# Side-chain replacements in a minibinder against a DUF695 protein

The target was a DUF695 domain-containing protein from Planctomycetaceae.

Target sequence: MTEQPHEPEQEWLTATAMEDEYSVLFRLLPEIPQDISTADFPARVEIIWSYTSPNATGMPGPEDQQQMNQFEEQLVEIWLKTGLGHLTMLITGNQICEWQWYLRDAELALQVLNEALADAAPLPIEFHTEADPDWYAYSNFMEQVTA

Starting binder: SIELGNFRVYERDEDDDEGYIGGLRIFKREVYYLDVKGDSEETIARKVQKKVNEVLKRLKKEYPNHNFLVVVKLLDNGEAMIVISATKRKPRIR

The two are predicted to dock like this:
Amino acid sequence: MTEQPHEPEQEWLTATAMEDEYSVLFRLLPEIPQDISTADFPARVEIIWSYTSPNATGMPGPEDQQQMNQFEEQLVEIWLKTGLGHLTMLITGNQICEWQWYLRDAELALQVLNEALADAAPLPIEFHTEADPDWYAYSNFMEQVTA
Amino acid sequence: SIELGNFRVYERDEDDDEGYIGGLRIFKREVYYLDVKGDSEETIARKVQKKVNEVLKRLKKEYPNHNFLVVVKLLDNGEAMIVISATKRKPRIR
Repeated sequence: MTEQPHEPEQEWLTATAMEDEYSVLFRLLPEIPQDISTADFPARVEIIWSYTSPNATGMPGPEDQQQMNQFEEQLVEIWLKTGLGHLTMLITGNQICEWQWYLRDAELALQVLNEALADAAPLPIEFHTEADPDWYAYSNFMEQVTA
Repeated sequence: SIELGNFRVYERDEDDDEGYIGGLRIFKREVYYLDVKGDSEETIARKVQKKVNEVLKRLKKEYPNHNFLVVVKLLDNGEAMIVISATKRKPRIR
């Protein structure tokens, strides 16, 4: 049996922030996976999901949370498990949930996602892309906030 | 913005590199270590919260328009390491 368990056994870091009076929760990949080359995943993508908090906390309600969880699981299936990309950060709070991914090819990955969602209702998401073949945005953030 | 399939896609504007890296800018970073050897989870949480509140009270006066990111890590040597950063996040729509 040669199944590698590194992804399921890796514990993600949690951090909190205060934006104005809202709590914002960060879930962070603790380190770059040992078995990858960052140059193979040069496309950094931020996926922004907009929700309306049902209360003053700024956090998503249970229905929005369930939809966001299903979306994240779908991204894991179509991007992570297929080798198209890696999730590095998840940021939730103040009416926004953001996933940050590094992808082999942003256009291809988005086409795959579009096909996976063809029969689903529209989601409140938008995408922001940039080239970052060294994963500098990730590594710089982690270096500054974790010591 | 552009559309790709059913999605609106925004490419990163290079003029938006005003000290932001990955949409975030760090203005102040402070690191604290607390002795929590032998403490229960409840006691550790209380000690950490007390220190964080102390630091944020001061930092909010120094950085009144900033966000604050708190990371806590329990070390093998019986210490809790607390990293507190004054930050700003870049607006998501430009």

All structures and outcomes described here were computed with a prediction model rather than measured, and real binding may differ.

## I26V

The starting binder served as the first template, the best design so far against which a mutant was compared. Its I26, in strand 3, rested against target Q144 and was shortened to valine. Predicted affinity hardly changed, and I26 stayed. Valine still reached Q144, suggesting that the extra methyl group contributed little.

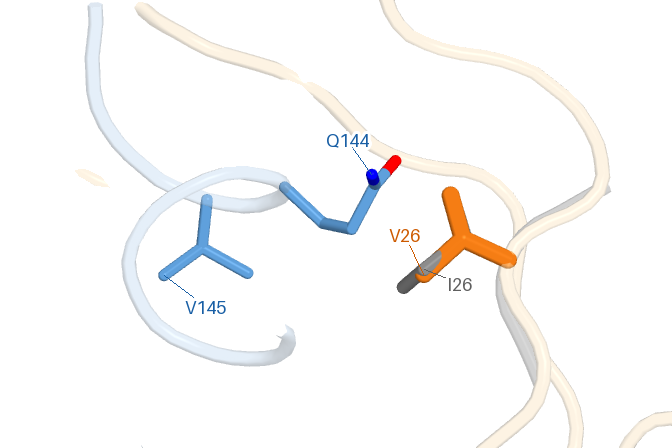
Binder I26V near target Q144 and V145, with the old side chain in gray, the new one in orange and target residues in blue. These views use one predicted model apiece and draw its polar contacts as dashes; the text follows the consensus of the predictions, so the two can differ.

## R92F

Binder loop residue R92, which formed salt bridges with target E46 and E98 and lay against I48, became phenylalanine. The mutant ranked worse and was set aside. It could not be placed reliably on the target, so its contacts were unknown. Losing a positive charge beside two glutamates was a plausible cause.

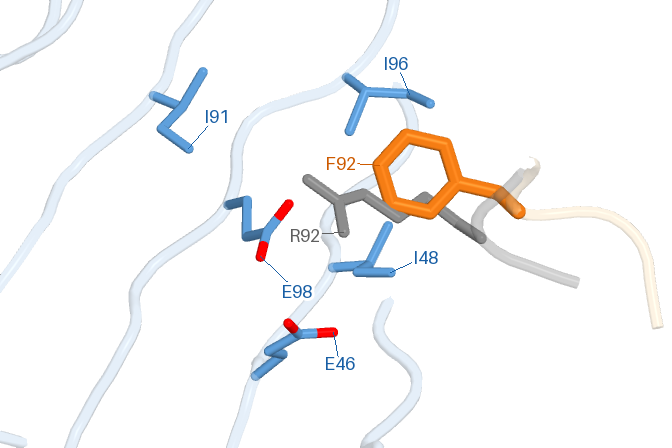
Binder R92F with target E46, I48, I91, I96 and E98.

## R92W

Tryptophan next replaced the same arginine, the partner of target E46, E98 and I48. Predicted affinity decreased, and the template kept R92. The modelled complex was again too uncertain to interpret. Both aromatic rings offered hydrophobic surface, but probably neither could stand in for a flexible, charged side chain at this acidic patch.

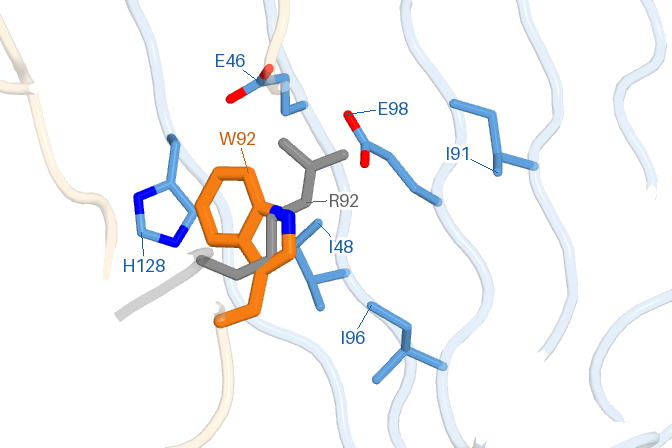
Binder R92W with target residues including E46, I48, E98 and H128.

## R12Y+S85L

This mutant carried two replacements. Binder loop residue R12 formed salt bridges with target E46 and E130 and a backbone hydrogen bond with T129, while sitting near the positive charge of target R44. Binder S85, in strand 5, only grazed target Q144 and V145. The pair ranked better and became the template.

Y12 kept the backbone bond, hydrogen-bonded to E46 and lay against target E46, H128 and E130. L85 remained a marginal contact, and binder F7 gained contact with target L110. Tyrosine may have relieved repulsion from R44 while preserving a polar interaction, but neither replacement was tested alone, so the credit could not be assigned.

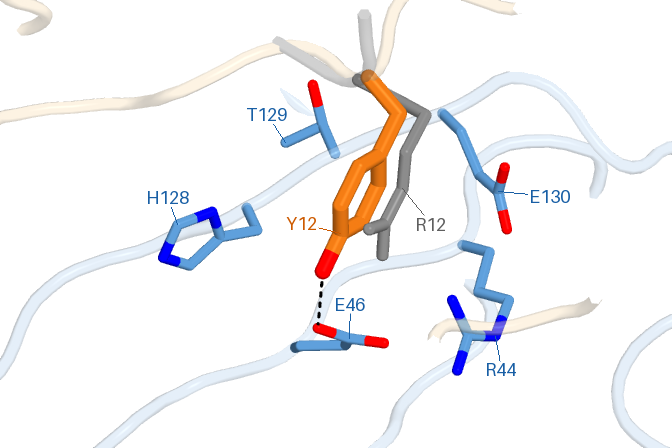
Binder R12Y with target R44, E46, H128, T129 and E130.

## V9L

In binder strand 2, V9 touched target F127 and was enlarged to leucine. The score did not separate mutant from template, so valine remained. L9 also reached target L110 and T129, but binder F7 lost its contact with L110. One contact may simply have been traded for another.

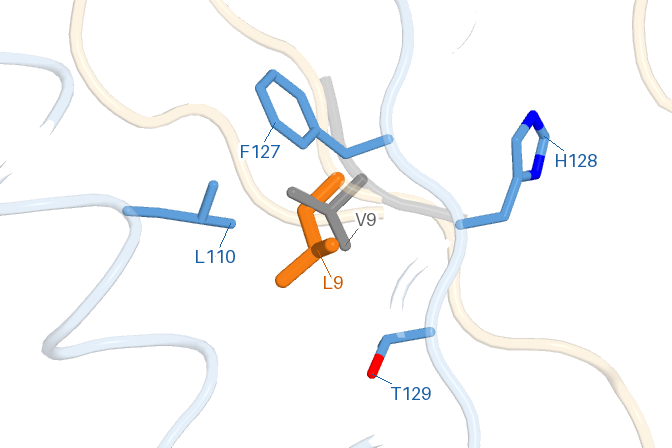
Binder V9L with target L110, F127, H128 and T129.

## I21S

Binder I21 extended from a loop onto the target's helical residues Y136, A137 and N140. With serine there, the mutant was expected to be a weaker binder and was dropped.

S21 hydrogen-bonded to target N140 and to the backbone of A137 and F141, while binder R89 lost a salt bridge to target E98. Polar groups must give up water to bond across an interface, so the new bonds probably did not repay the loss of isoleucine's hydrophobic packing.

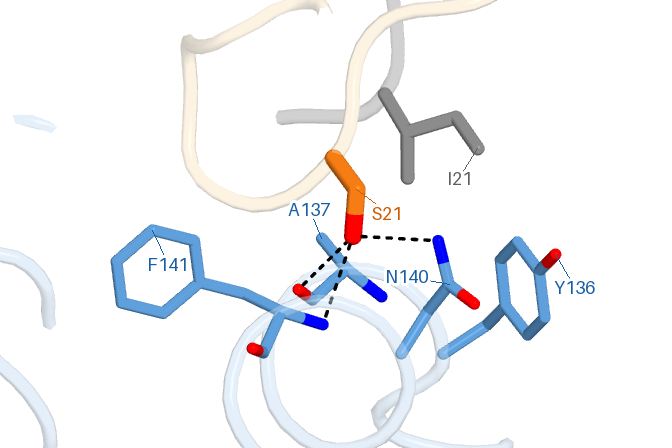
Binder I21S with target Y136, A137, N140 and F141.

## F7Y

Binder F7, in strand 2, sat among target L110, L113, N114, L117, I125 and F127. Tyrosine added a hydroxyl to its ring. Predicted affinity increased, and Y7 entered the template.

The ring kept its contacts with L117, I125 and F127, left the other three and met target L123, whose backbone accepted a hydrogen bond. Binder N6 lost its bonds to N114. The likely advantage was a hydroxyl with a polar partner at the edge of a hydrophobic site.

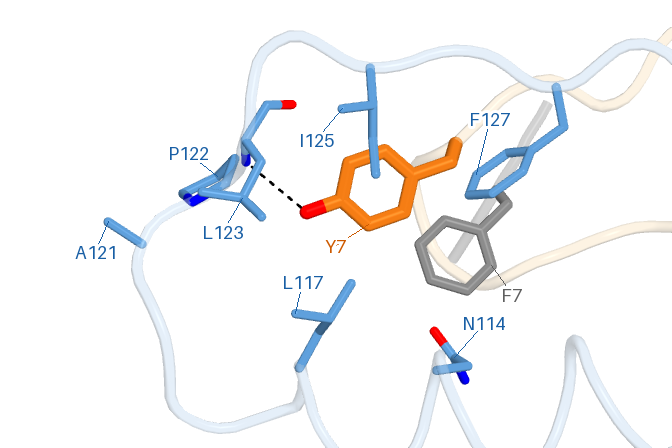
Binder F7Y with target residues including N114, L117, L123, I125 and F127.

## E11I

Isoleucine replaced binder E11, a strand 2 residue in faint contact with target T129. This mutant was inferior by the score, and E11 was retained. I11 made equally little contact, but neighboring Y12 lost its interactions with target E46 and E130 and bonded to H128 instead. The cost may therefore have been indirect.

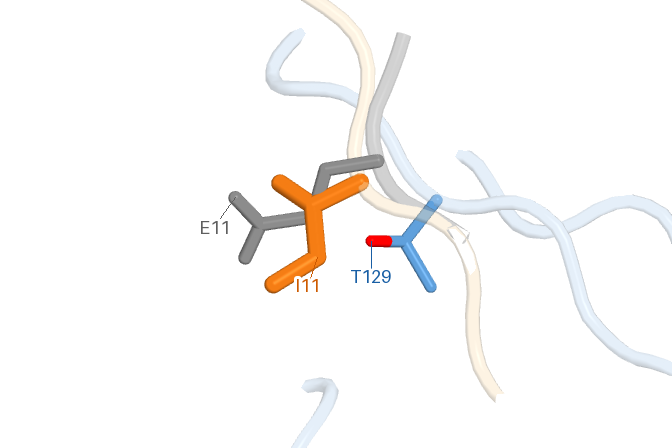
Binder E11I beside target T129.

## R89M+R94M

Two binder arginines became methionines: R89 in strand 5, which formed a salt bridge with target E19, and the terminal R94, which just brushed target E126. The mutant ranked far worse, and neither replacement was kept. The prediction gave no dependable arrangement of the two chains. Loss of the E19 salt bridge was a reasonable suspect, although R94 or the reduced overall positive charge could also have mattered.

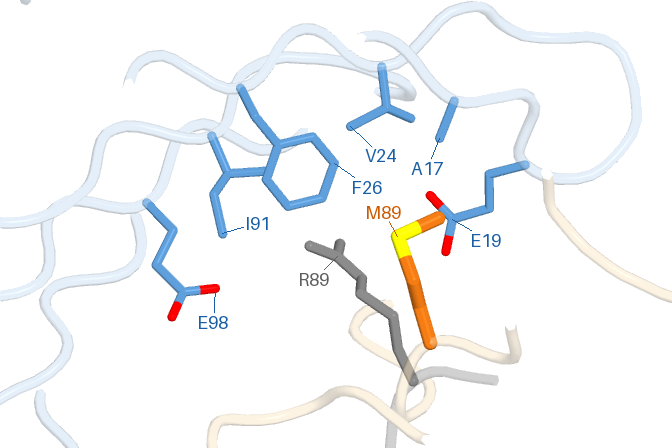
Binder R89M with target A17, E19, V24, F26, I91 and E98.

## I21R

Binder I21, still lying against target Y136, A137 and N140, was changed to arginine. Predicted affinity decreased sharply, leaving the template as it was.

R21 touched only Y136. Binder Y12 also lost target E46, and the backbone bond between binder F68 and target M18 disappeared, hinting at a wider disturbance. Together with serine, arginine suggested that this site preferred a nonpolar side chain.

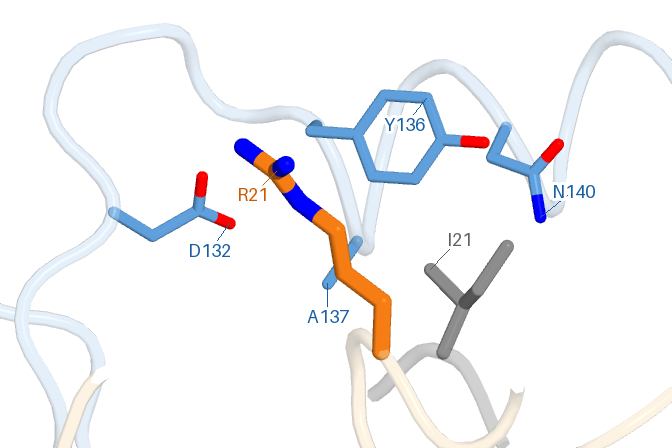
Binder I21R with target D132, Y136, A137 and N140.

## V9M

Methionine replaced binder V9, which in this template touched target L110 and F127. The mutant ranked about level and was not adopted. M9 kept both contacts and extended to target V45, A106 and T129. As with leucine, a longer reach brought no clear benefit, perhaps because valine already supplied the useful packing and suited a strand well.

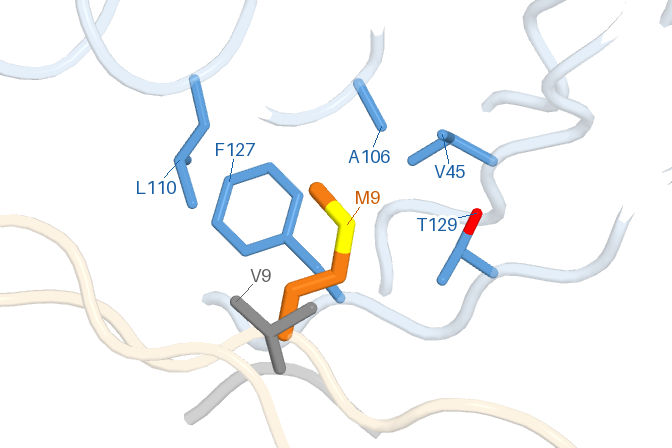
Binder V9M with target V45, A106, L110, F127 and T129.

## L69F

Binder L69, in strand 4, nestled against target A17, F26 and F141. Its phenylalanine mutant was expected to be a weaker binder, so leucine stayed. F69 touched the same residues, leaving the result unexplained by contacts alone. The larger, rigid ring may have fitted the space less comfortably.

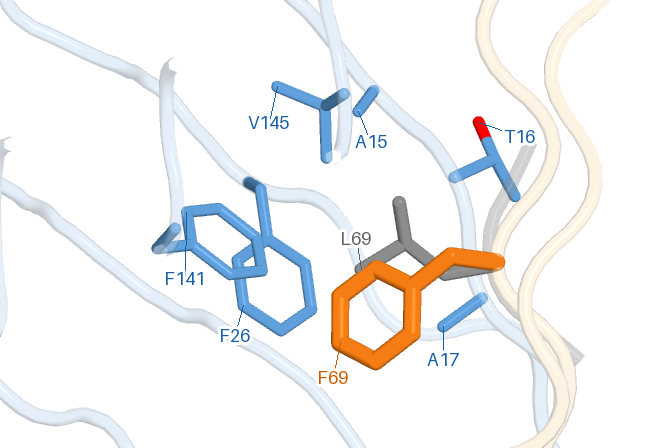
Binder L69F with target residues including A17, F26 and F141.

## V72K

Lysine replaced binder V72, a strand 4 residue with no consistent target contact. Predicted affinity was essentially unchanged, and the template kept valine. K72 found no lasting partner either, which probably explained why the added charge was tolerated.

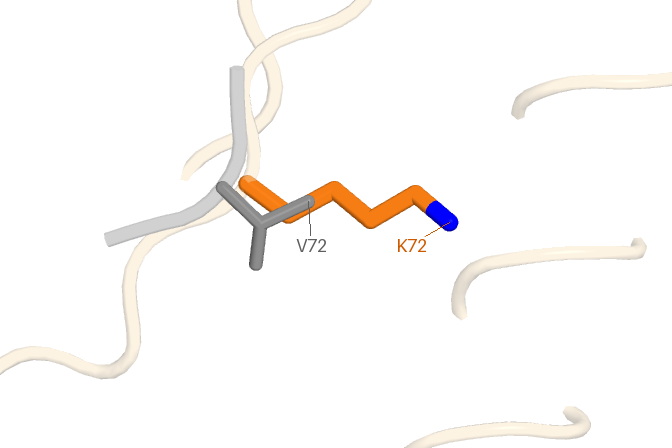
Binder V72K, with no target residue near enough to be drawn.

## T87Y

Binder T87, in strand 5, also lacked a persistent target contact and was changed to tyrosine. The mutant ranked far better and became the template.

Y87 lay against target A17, E19 and F26 and hydrogen-bonded to E19. Its ring apparently spanned a gap that threonine could not, covering nonpolar surface while bringing a hydroxyl to an acidic partner.

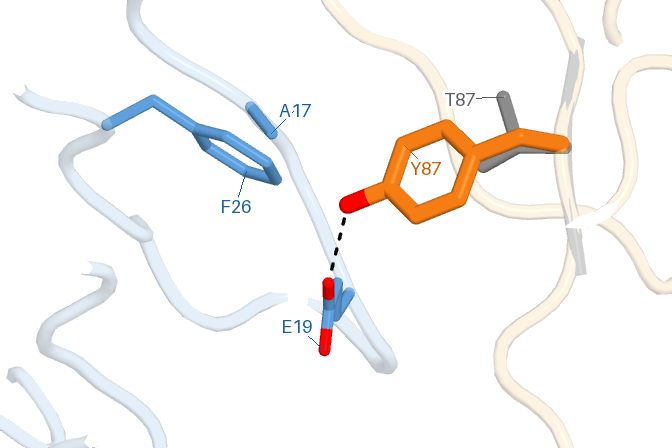
Binder T87Y with target A17, E19 and F26.

## Y87E

Glutamate then replaced binder Y87 opposite target A17, E19 and F26. It was far inferior by the score, so tyrosine stayed.

E87 held no stable contact with the target, and binder R89 lost its salt bridge to E19. Beyond removing the ring, the replacement probably put a negative charge too close to E19 and may have competed for R89.

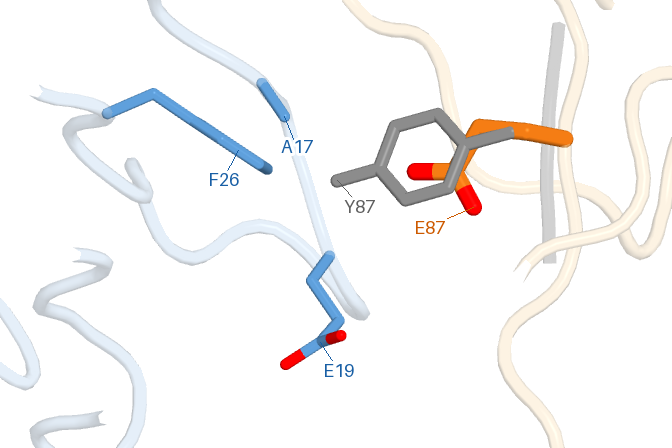
Binder Y87E with target A17, E19 and F26.

## V71Y

In binder strand 4, V71 touched target A15 and V145. Tyrosine at this position was expected to give a stronger binder, and it was carried forward.

Y71 preserved both contacts and added target L13 and T146, while binder L85 settled against V145. Broader coverage of a target strand and helix seemed to outweigh two lost contacts, binder I21 with target N140 and binder L69 with target A17.

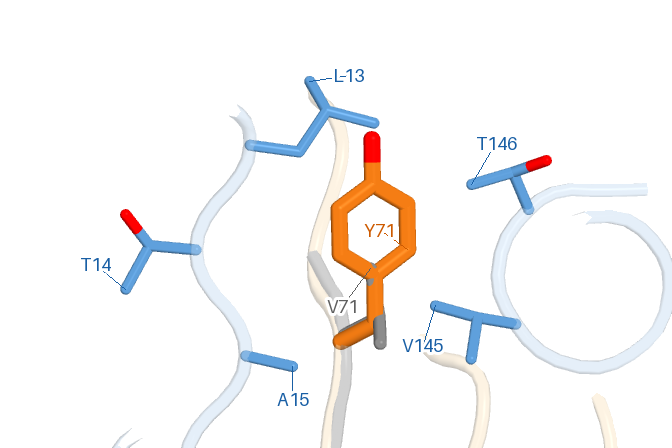
Binder V71Y with target L13, T14, A15, V145 and T146.

## I2Y

Binder I2, in strand 1, lay against target A106, E107 and L110 and was replaced with tyrosine. The mutant was superior by the score and became the template.

Y2 only skimmed L110. Binder N6 gained contact with target P122, but binder L4 and Y12 lost target F127 and E46, respectively. These contacts did not explain the improvement, though they suggested that the bond from Y12 to E46 was dispensable here.

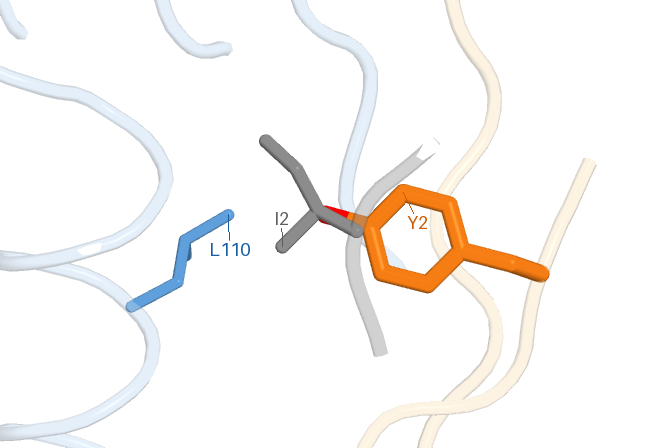
Binder I2Y near target L110, with the old binder superimposed on the new pose.

## L24F

Phenylalanine replaced binder L24, which touched target F141 from strand 3. The two designs ranked about equally, and leucine was retained. F24 additionally reached target F26 and I91, while binder Y87 lost contact with F26. The two rings may have competed for the same surface.

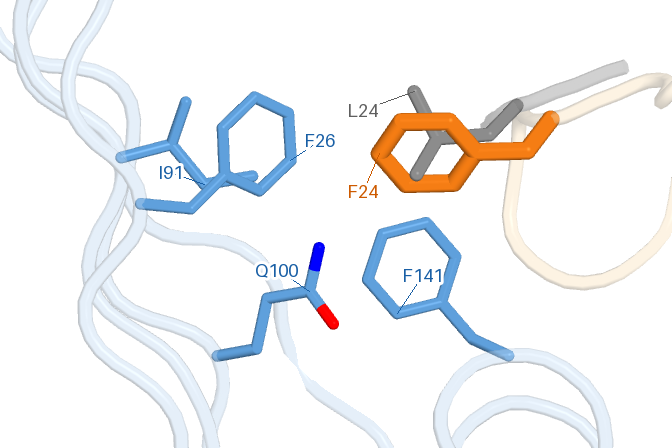
Binder L24F with target F26, I91, Q100 and F141.

## The resulting design

The best design overall carried I2Y+F7Y+R12Y+V71Y+S85L+T87Y. It ranked far better than the starting binder, and its interface was predicted with confidence.

Final binder: SYELGNYRVYEYDEDDDEGYIGGLRIFKREVYYLDVKGDSEETIARKVQKKVNEVLKRLKKEYPNHNFLVYVKLLDNGEAMIVILAYKRKPRIR

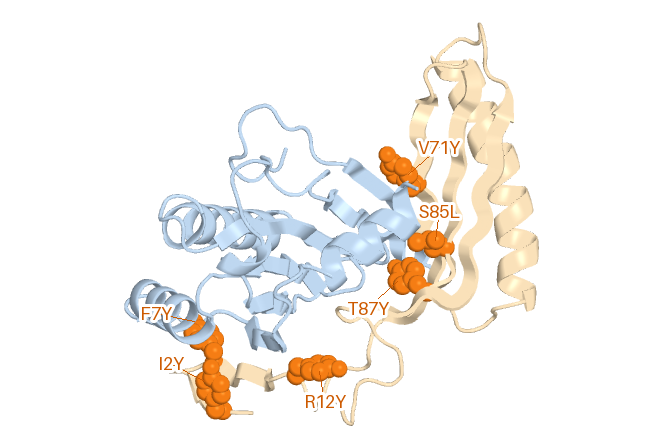
The whole final complex, with the target in pale blue, the binder in pale orange and side chains that differ from the start as orange spheres.

## What the predictions favored

The favored binder paired its backbone with two target strands: binder R8, Y10 and Y12 bonded to target F127 and T129, and binder F68 and V70 to target M18 and T16. Around this framework, the predictions favored tyrosine at binder position 87, where it both covered target surface and bonded to E19, at 7, where it reached the backbone of target L123, and at 71, where it widened the packing. Tyrosine was also preferred at position 2, for unclear reasons, while Y12 and L85 were supported only as a pair.

Medium-sized aliphatic side chains fared best among those tried at binder positions 21 and 69 and were sufficient at 9 and 24, where larger ones added contacts without raising predicted affinity. Binder positions 26 and 72 were indifferent to the replacements tested. Near the target's glutamates, arginine was favored at binder position 92 and probably at 89, which was changed only together with 94.

The binder replacements to avoid, according to the predictions, were serine or arginine at 21, phenylalanine at 69, glutamate at 87, isoleucine at 11, aromatic rings at 92 and the joint loss of R89 and R94.